The starting design is an 82-residue minibinder with four helices, modelled against a YCII-related domain-containing protein from Hyphomicrobiales.

Target: MPHFAAIGFDHPPHSMHLRDRHRPEHRRFVLDNVAPIRMTGAMRDAHGNQCGTIYVFEAGSEAEVWEWVRNEPFYVNGVYETMRVVEWSPAYNLLEKRDWPT

Starting binder: QELTEEELFEFYDSMSEKRKDSLYEAAERLYEENGRDYSNAEEVAEAFEEYSEEHDDGGLSLSENPRLKEAMRELLARLLEI

Binder Phe9, Tyr12, Tyr24, Ala27, Leu79 and Ile82 cover a mostly helical stretch of the target from Arg23 to Val34, where binder Asp21 also forms a salt bridge with target Arg28. Helices 3 and 4 meet a second patch, the target loop from Lys97 to Pro101. All structures and binding effects here are computed and would need experimental confirmation.

## Round 1: N40S/A41L

What N40S/A41L does to predicted binding is reduce it sharply, leaving no reliable pose. Binder Asn40 has no steady target contact, while Ala41 rests against target Trp100 and Pro101. Leucine may be too large for that spot, though the substitutions are not tested separately.

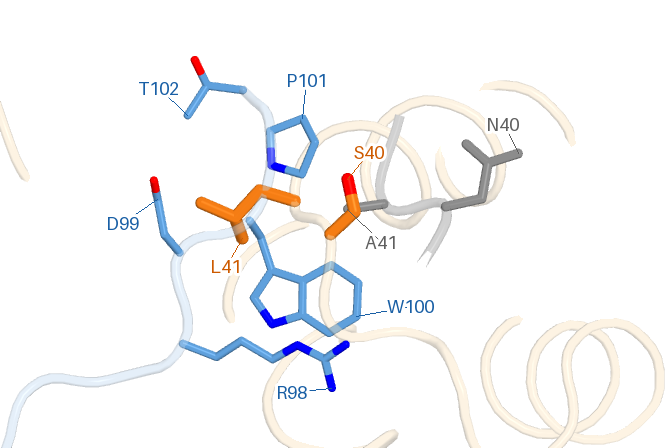
N40S/A41L overlaid on the template's pose near target Trp100 and Pro101, with old side chains gray, new ones orange and target residues blue. The close-ups each come from a single predicted structure, whose polar contacts are dashed; the discussion ignores those that don't recur across predictions.

## Round 2: A77L/L80N

Relative to the template (the best design so far, here the start), A77L/L80N weakens the modelled association. Binder Leu77 keeps target Trp100 and adds Arg98, while Asn80 loses a faint contact with Trp100. Binder Ile82 also loses target His26 and its backbone hydrogen bond to Arg23, so a polar residue at 80 may unsettle the binder's C-terminus.

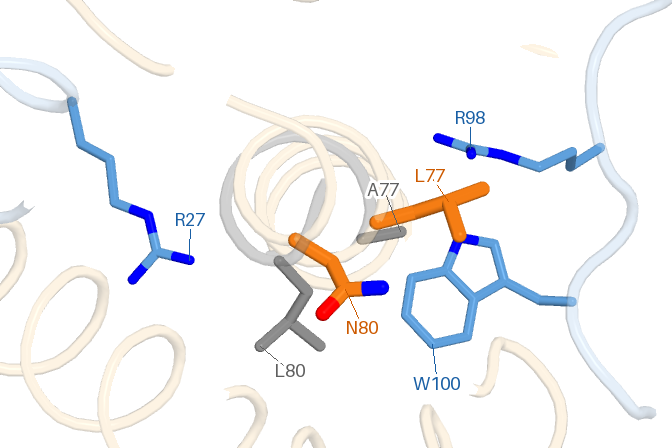
A77L/L80N with target Arg27, Arg98 and Trp100.

## Round 3: Y31F/L79E

If I had to sum up the prediction for Y31F/L79E, it'd be far worse, with no dependable binding mode. Binder Tyr31 hydrogen-bonds to target Arg23, and phenylalanine lacks its hydroxyl. Binder Leu79 lies against target Arg27 and Leu31, where a glutamate would probably be costly to bury.

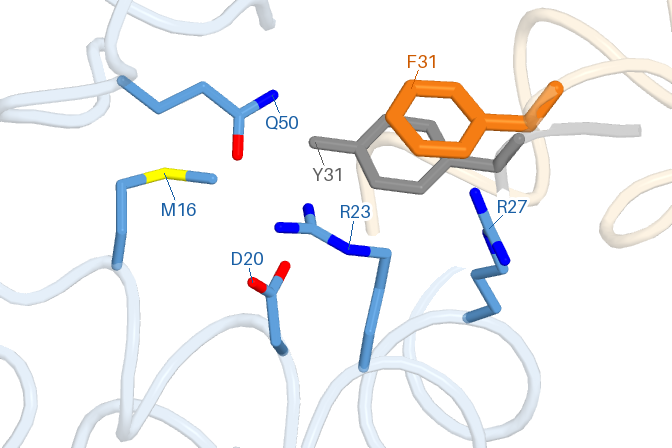
Y31F on the template's pose, near target Asp20, Arg23 and Gln50.

## Round 4: Y24E/E74D

Y24E/E74D greatly reduces predicted binding, and the binder's placement becomes uncertain. Binder Tyr24 spreads across target Arg27, Arg28 and Leu31, and glutamate offers less packing surface despite its complementary charge. Shortening binder Glu74 could also strain its salt bridge with target Lys97.

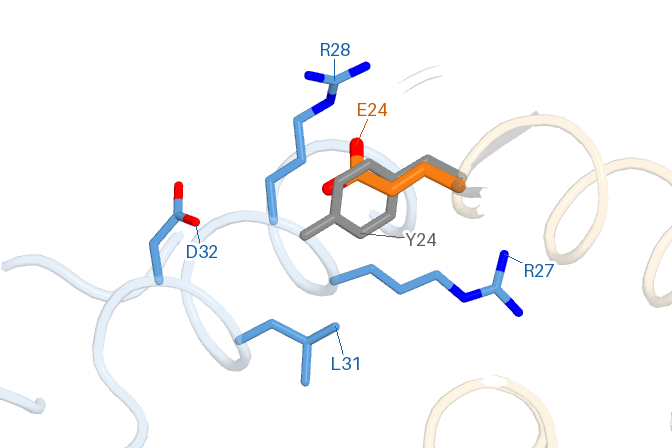
Y24E on the template's pose, near target Arg27, Arg28 and Leu31.

## Round 5: R36L/L80I

Compared with the template, R36L/L80I weakens the predicted association. Binder Leu36 keeps target Met16 and adds Arg44 and Gln50, while Ile80 settles against target Trp100. The added contacts do not explain the loss.

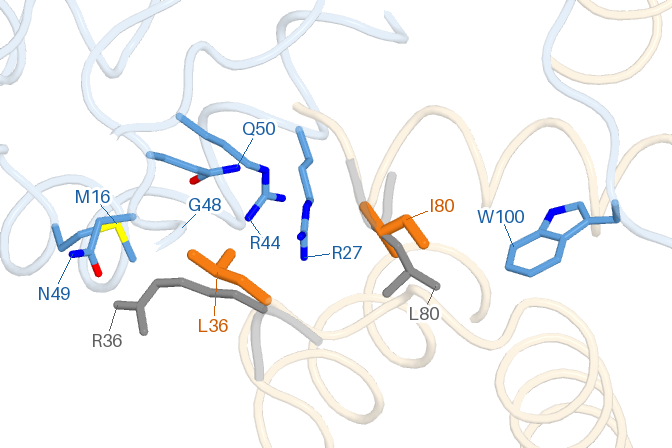
R36L/L80I with target Met16, Arg44, Gln50 and Trp100.

## Round 6: E28H/V44I

The computed verdict on E28H/V44I is much worse, and no convincing complex emerges. Binder Glu28 only grazes target Pro24 and Arg27, but its charge may suit this arginine-rich face. Binder Val44 already touches target Trp100, so an extra methyl group could crowd the ring.

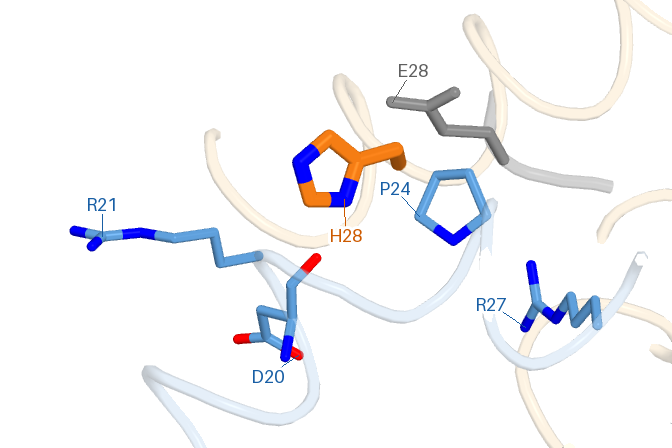
E28H with target Pro24 and Arg27.

## Round 7: F9I/R73V

What F9I/R73V does to modelled binding is reduce it. Binder Phe9 spans target Leu31 and Val34, whereas the shorter isoleucine reaches only Val34. Binder position 73 also loses its light touch on target Pro101 and Thr102. The lost hydrophobic coverage is a plausible cause, but is not isolated.

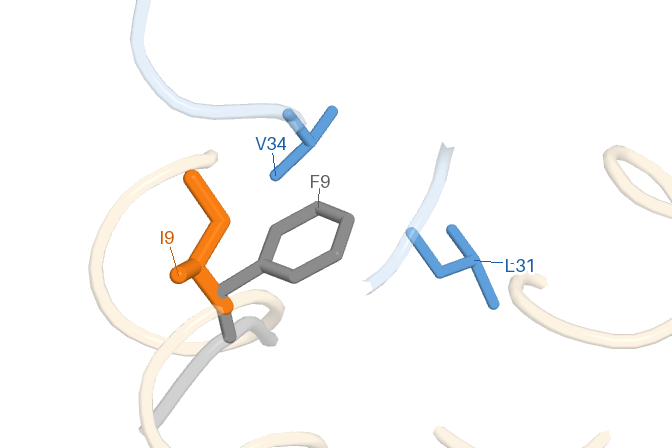
F9I with target Leu31 and Val34.

## Round 8: Y24I/I82L

Relative to the template, Y24I/I82L greatly strengthens the predicted association, and this variant becomes the new template. Binder Ile24 keeps target Arg27 and Arg28 and trades Leu31 for Pro24. Binder Leu82 gives up target His26 but retains Arg27, Val30 and the backbone hydrogen bond to Arg23.

Elsewhere, target Arg28 gains a hydrogen bond from binder Tyr12 and packing from the like-charged Lys20, while binder Val44 loses target Trp100. A compact hydrophobic residue at 24 may let the helices fit together better, although either substitution could be responsible.

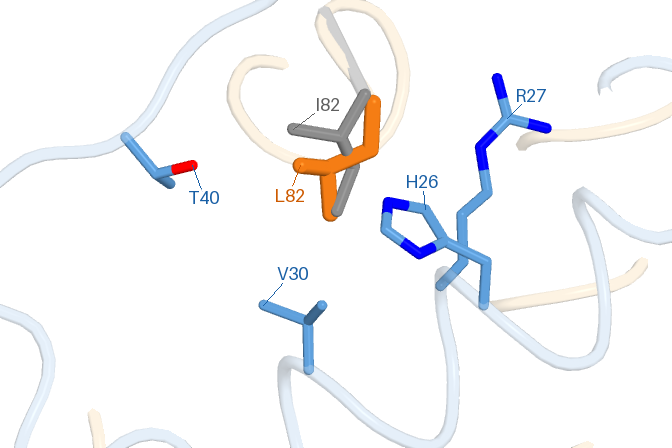
I82L with target His26, Arg27 and Val30.

## Round 9: E5N/K20E

In short, E5N/K20E is predicted to be far worse, with no trustworthy pose. Binder Glu5 has no steady contact, and replacing Lys20 with an acid should relieve repulsion from target Arg28. Lysine's packing against that arginine may matter, but the contacts do not readily explain so large a loss.

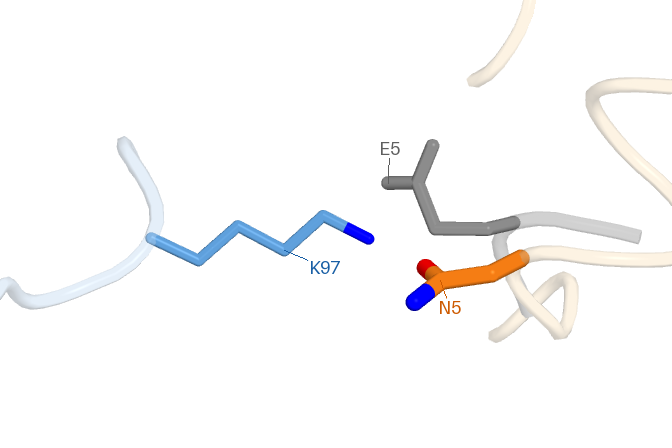
E5N on the template's pose, near target Lys97.

## Round 10: Y12W/R73H

Y12W/R73H cuts expected binding severely and leaves the complex poorly defined. Binder Tyr12 hydrogen-bonds to target Arg28 and Asp32 while leaning on Leu31, an arrangement the bulkier tryptophan probably cannot reproduce. Binder Arg73 only brushes target Trp100 and Thr102, making it the less obvious suspect.

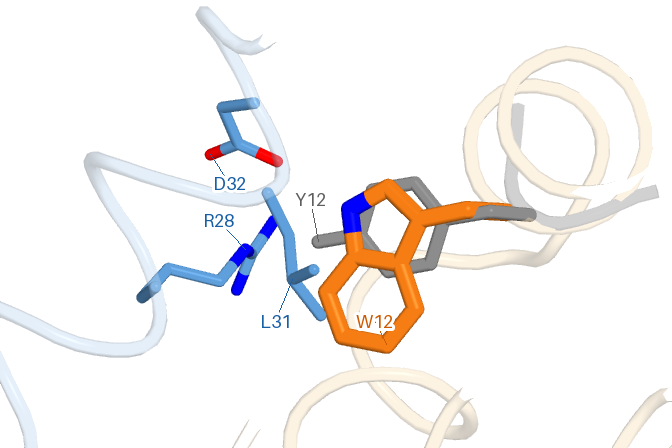
Y12W on the template's pose, near target Arg28, Leu31 and Asp32.

## Round 11: D21E/A27E

Against the template, D21E/A27E weakens the modelled association drastically, and no clear pose remains. Lengthening binder Asp21 preserves its charge but may misalign the salt bridge with target Arg28. Binder Ala27 sits directly against target Arg27, possibly leaving no room for glutamate.

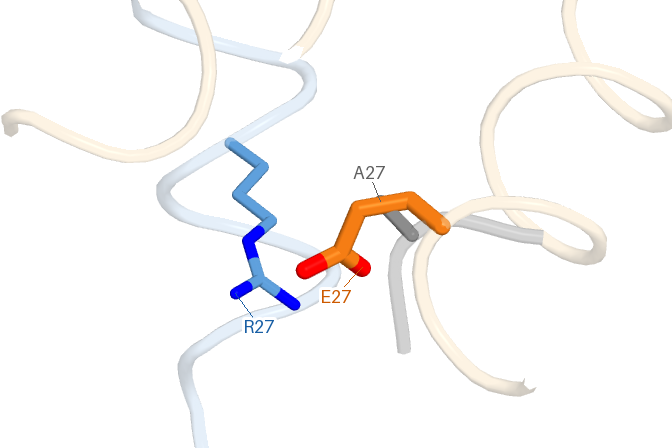
A27E on the template's pose, beside target Arg27.

## Round 12: A27N/N40W

I'd sum up A27N/N40W as far worse in prediction, since the binder cannot be placed reliably. Asparagine adds size and polarity where binder Ala27 meets target Arg27, which again suggests a tight fit. Binder Asn40 has no lasting target contact, though tryptophan could disturb its loop.

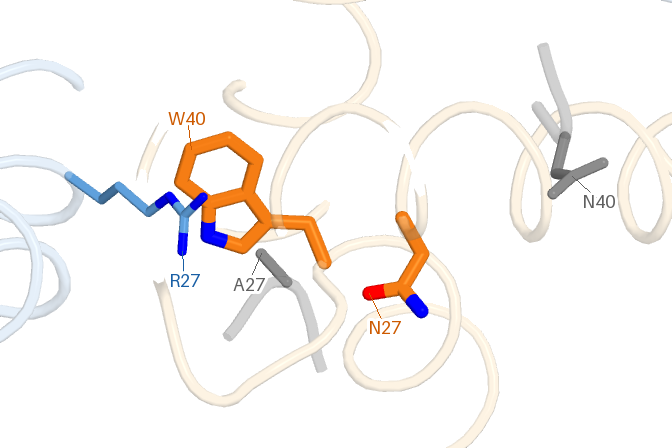
A27N/N40W on the template's pose, with target Arg27.

## Round 13: Y12V/A27D

What Y12V/A27D does to computed binding is reduce it steeply, with no credible pose. Valine cannot supply binder Tyr12's hydrogen bonds to target Arg28 and Asp32, and aspartate may crowd target Arg27. Every replacement of binder Ala27 fares badly, but each is polar and accompanied by another change.

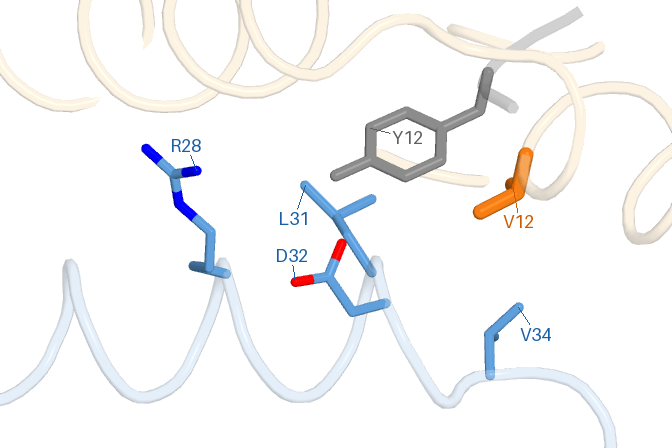
Y12V with target Arg28, Leu31 and Asp32.

## Round 14: L79Y/L80W

Relative to the template, L79Y/L80W greatly weakens the expected association and leaves the docking uncertain. Binder Leu79 nestles against target Arg27 and Leu31 and makes a backbone hydrogen bond to Arg27, which binder Leu80 merely skims. Large aromatic rings may push this end of the helix out of position.

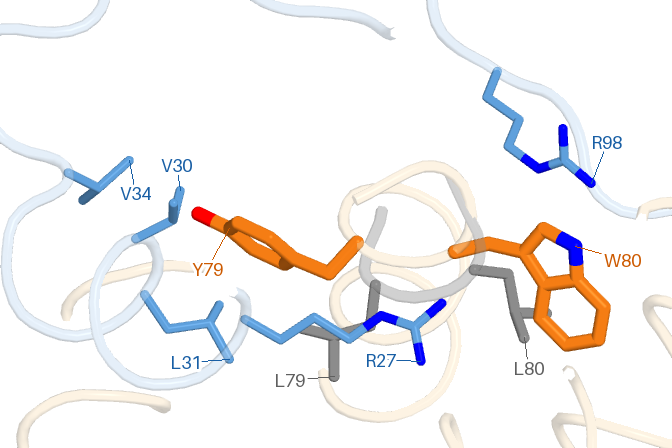
L79Y/L80W with target Arg27, Val30, Leu31 and Arg98.

## Round 15: A77Y/E81Q

In a word, the prediction for A77Y/E81Q is better, and both substitutions join the template. Binder Ala77 touches target Trp100 and has a backbone hydrogen bond to Arg98, whereas Tyr77 packs against both. An aromatic ring plausibly suits their flat indole and guanidinium groups.

Binder Gln81 gives up the salt bridge and packing with target Arg98 and only grazes Ala42 and Gln50. Meanwhile, binder Arg36 gains contact with target Met16, a salt bridge to Asp20 and a backbone hydrogen bond to Arg44, so the benefit may be partly indirect.

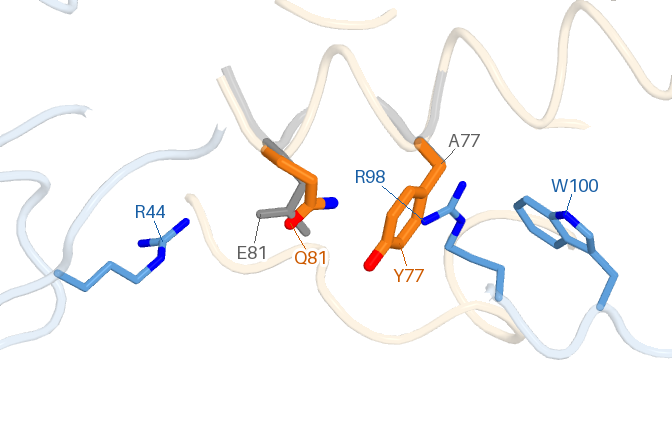
A77Y/E81Q with target Arg44, Arg98 and Trp100.

## Round 16: E5D/Y77A

E5D/Y77A reduces predicted binding. Binder Ala77 keeps target Trp100 but loses Arg98, and binder Arg36 loses its bonds to target Asp20 and Arg44. Neither acid at binder position 5 makes a steady contact, which points to a benefit from Tyr77 without strictly isolating it.

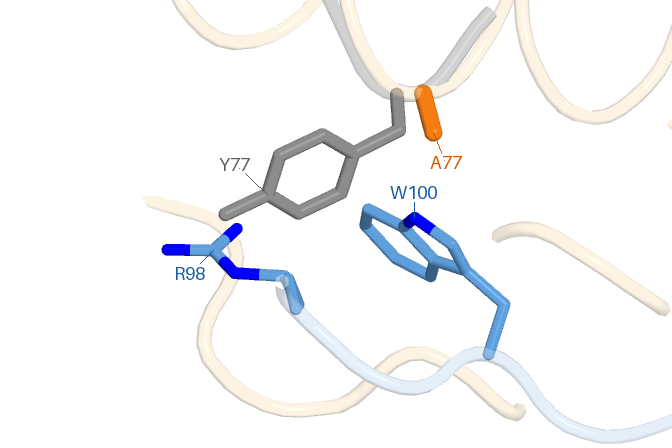
Y77A with target Arg98 and Trp100.

## The final design and what the target wants

The best design is the round 15 template, which carries Y24I/A77Y/E81Q/I82L. It has a confidently modelled interface and is predicted to bind far better than the start.

Final binder: QELTEEELFEFYDSMSEKRKDSLIEAAERLYEENGRDYSNAEEVAEAFEEYSEEHDDGGLSLSENPRLKEAMRELLYRLLQL

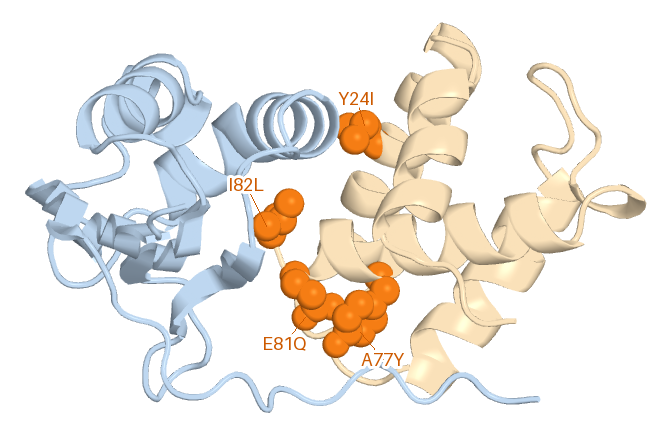
The final complex, with the target pale blue, the binder pale orange and side chains that differ from the start as orange spheres.

Because substitutions come in pairs, preferences at single positions are inferences. Along the target's Arg23 to Val34 stretch, the predictions favor well-fitted hydrophobic side chains on the binder: Phe9, Ile24, a small Ala27, Leu79 and Leu82. Around them, they favor keeping binder Tyr12 for hydrogen bonds to target Arg28 and Asp32, binder Asp21 for its salt bridge to Arg28, and binder Tyr31 against target Arg23.

At the target's Arg98 to Pro101 loop, they favor an aromatic residue at binder position 77 alongside the small Ala41 and Val44. Binder Arg36 adds a separate anchor at target Asp20 and Arg44.

The predictions disfavor extra bulk at binder positions 27, 41 and 79, replacing Tyr12 or Leu80, and putting acids at packing positions 20, 24, 27 and 79. The target's arginines appear to serve as packing surfaces as much as charges, so opposite charge alone is a poor guide.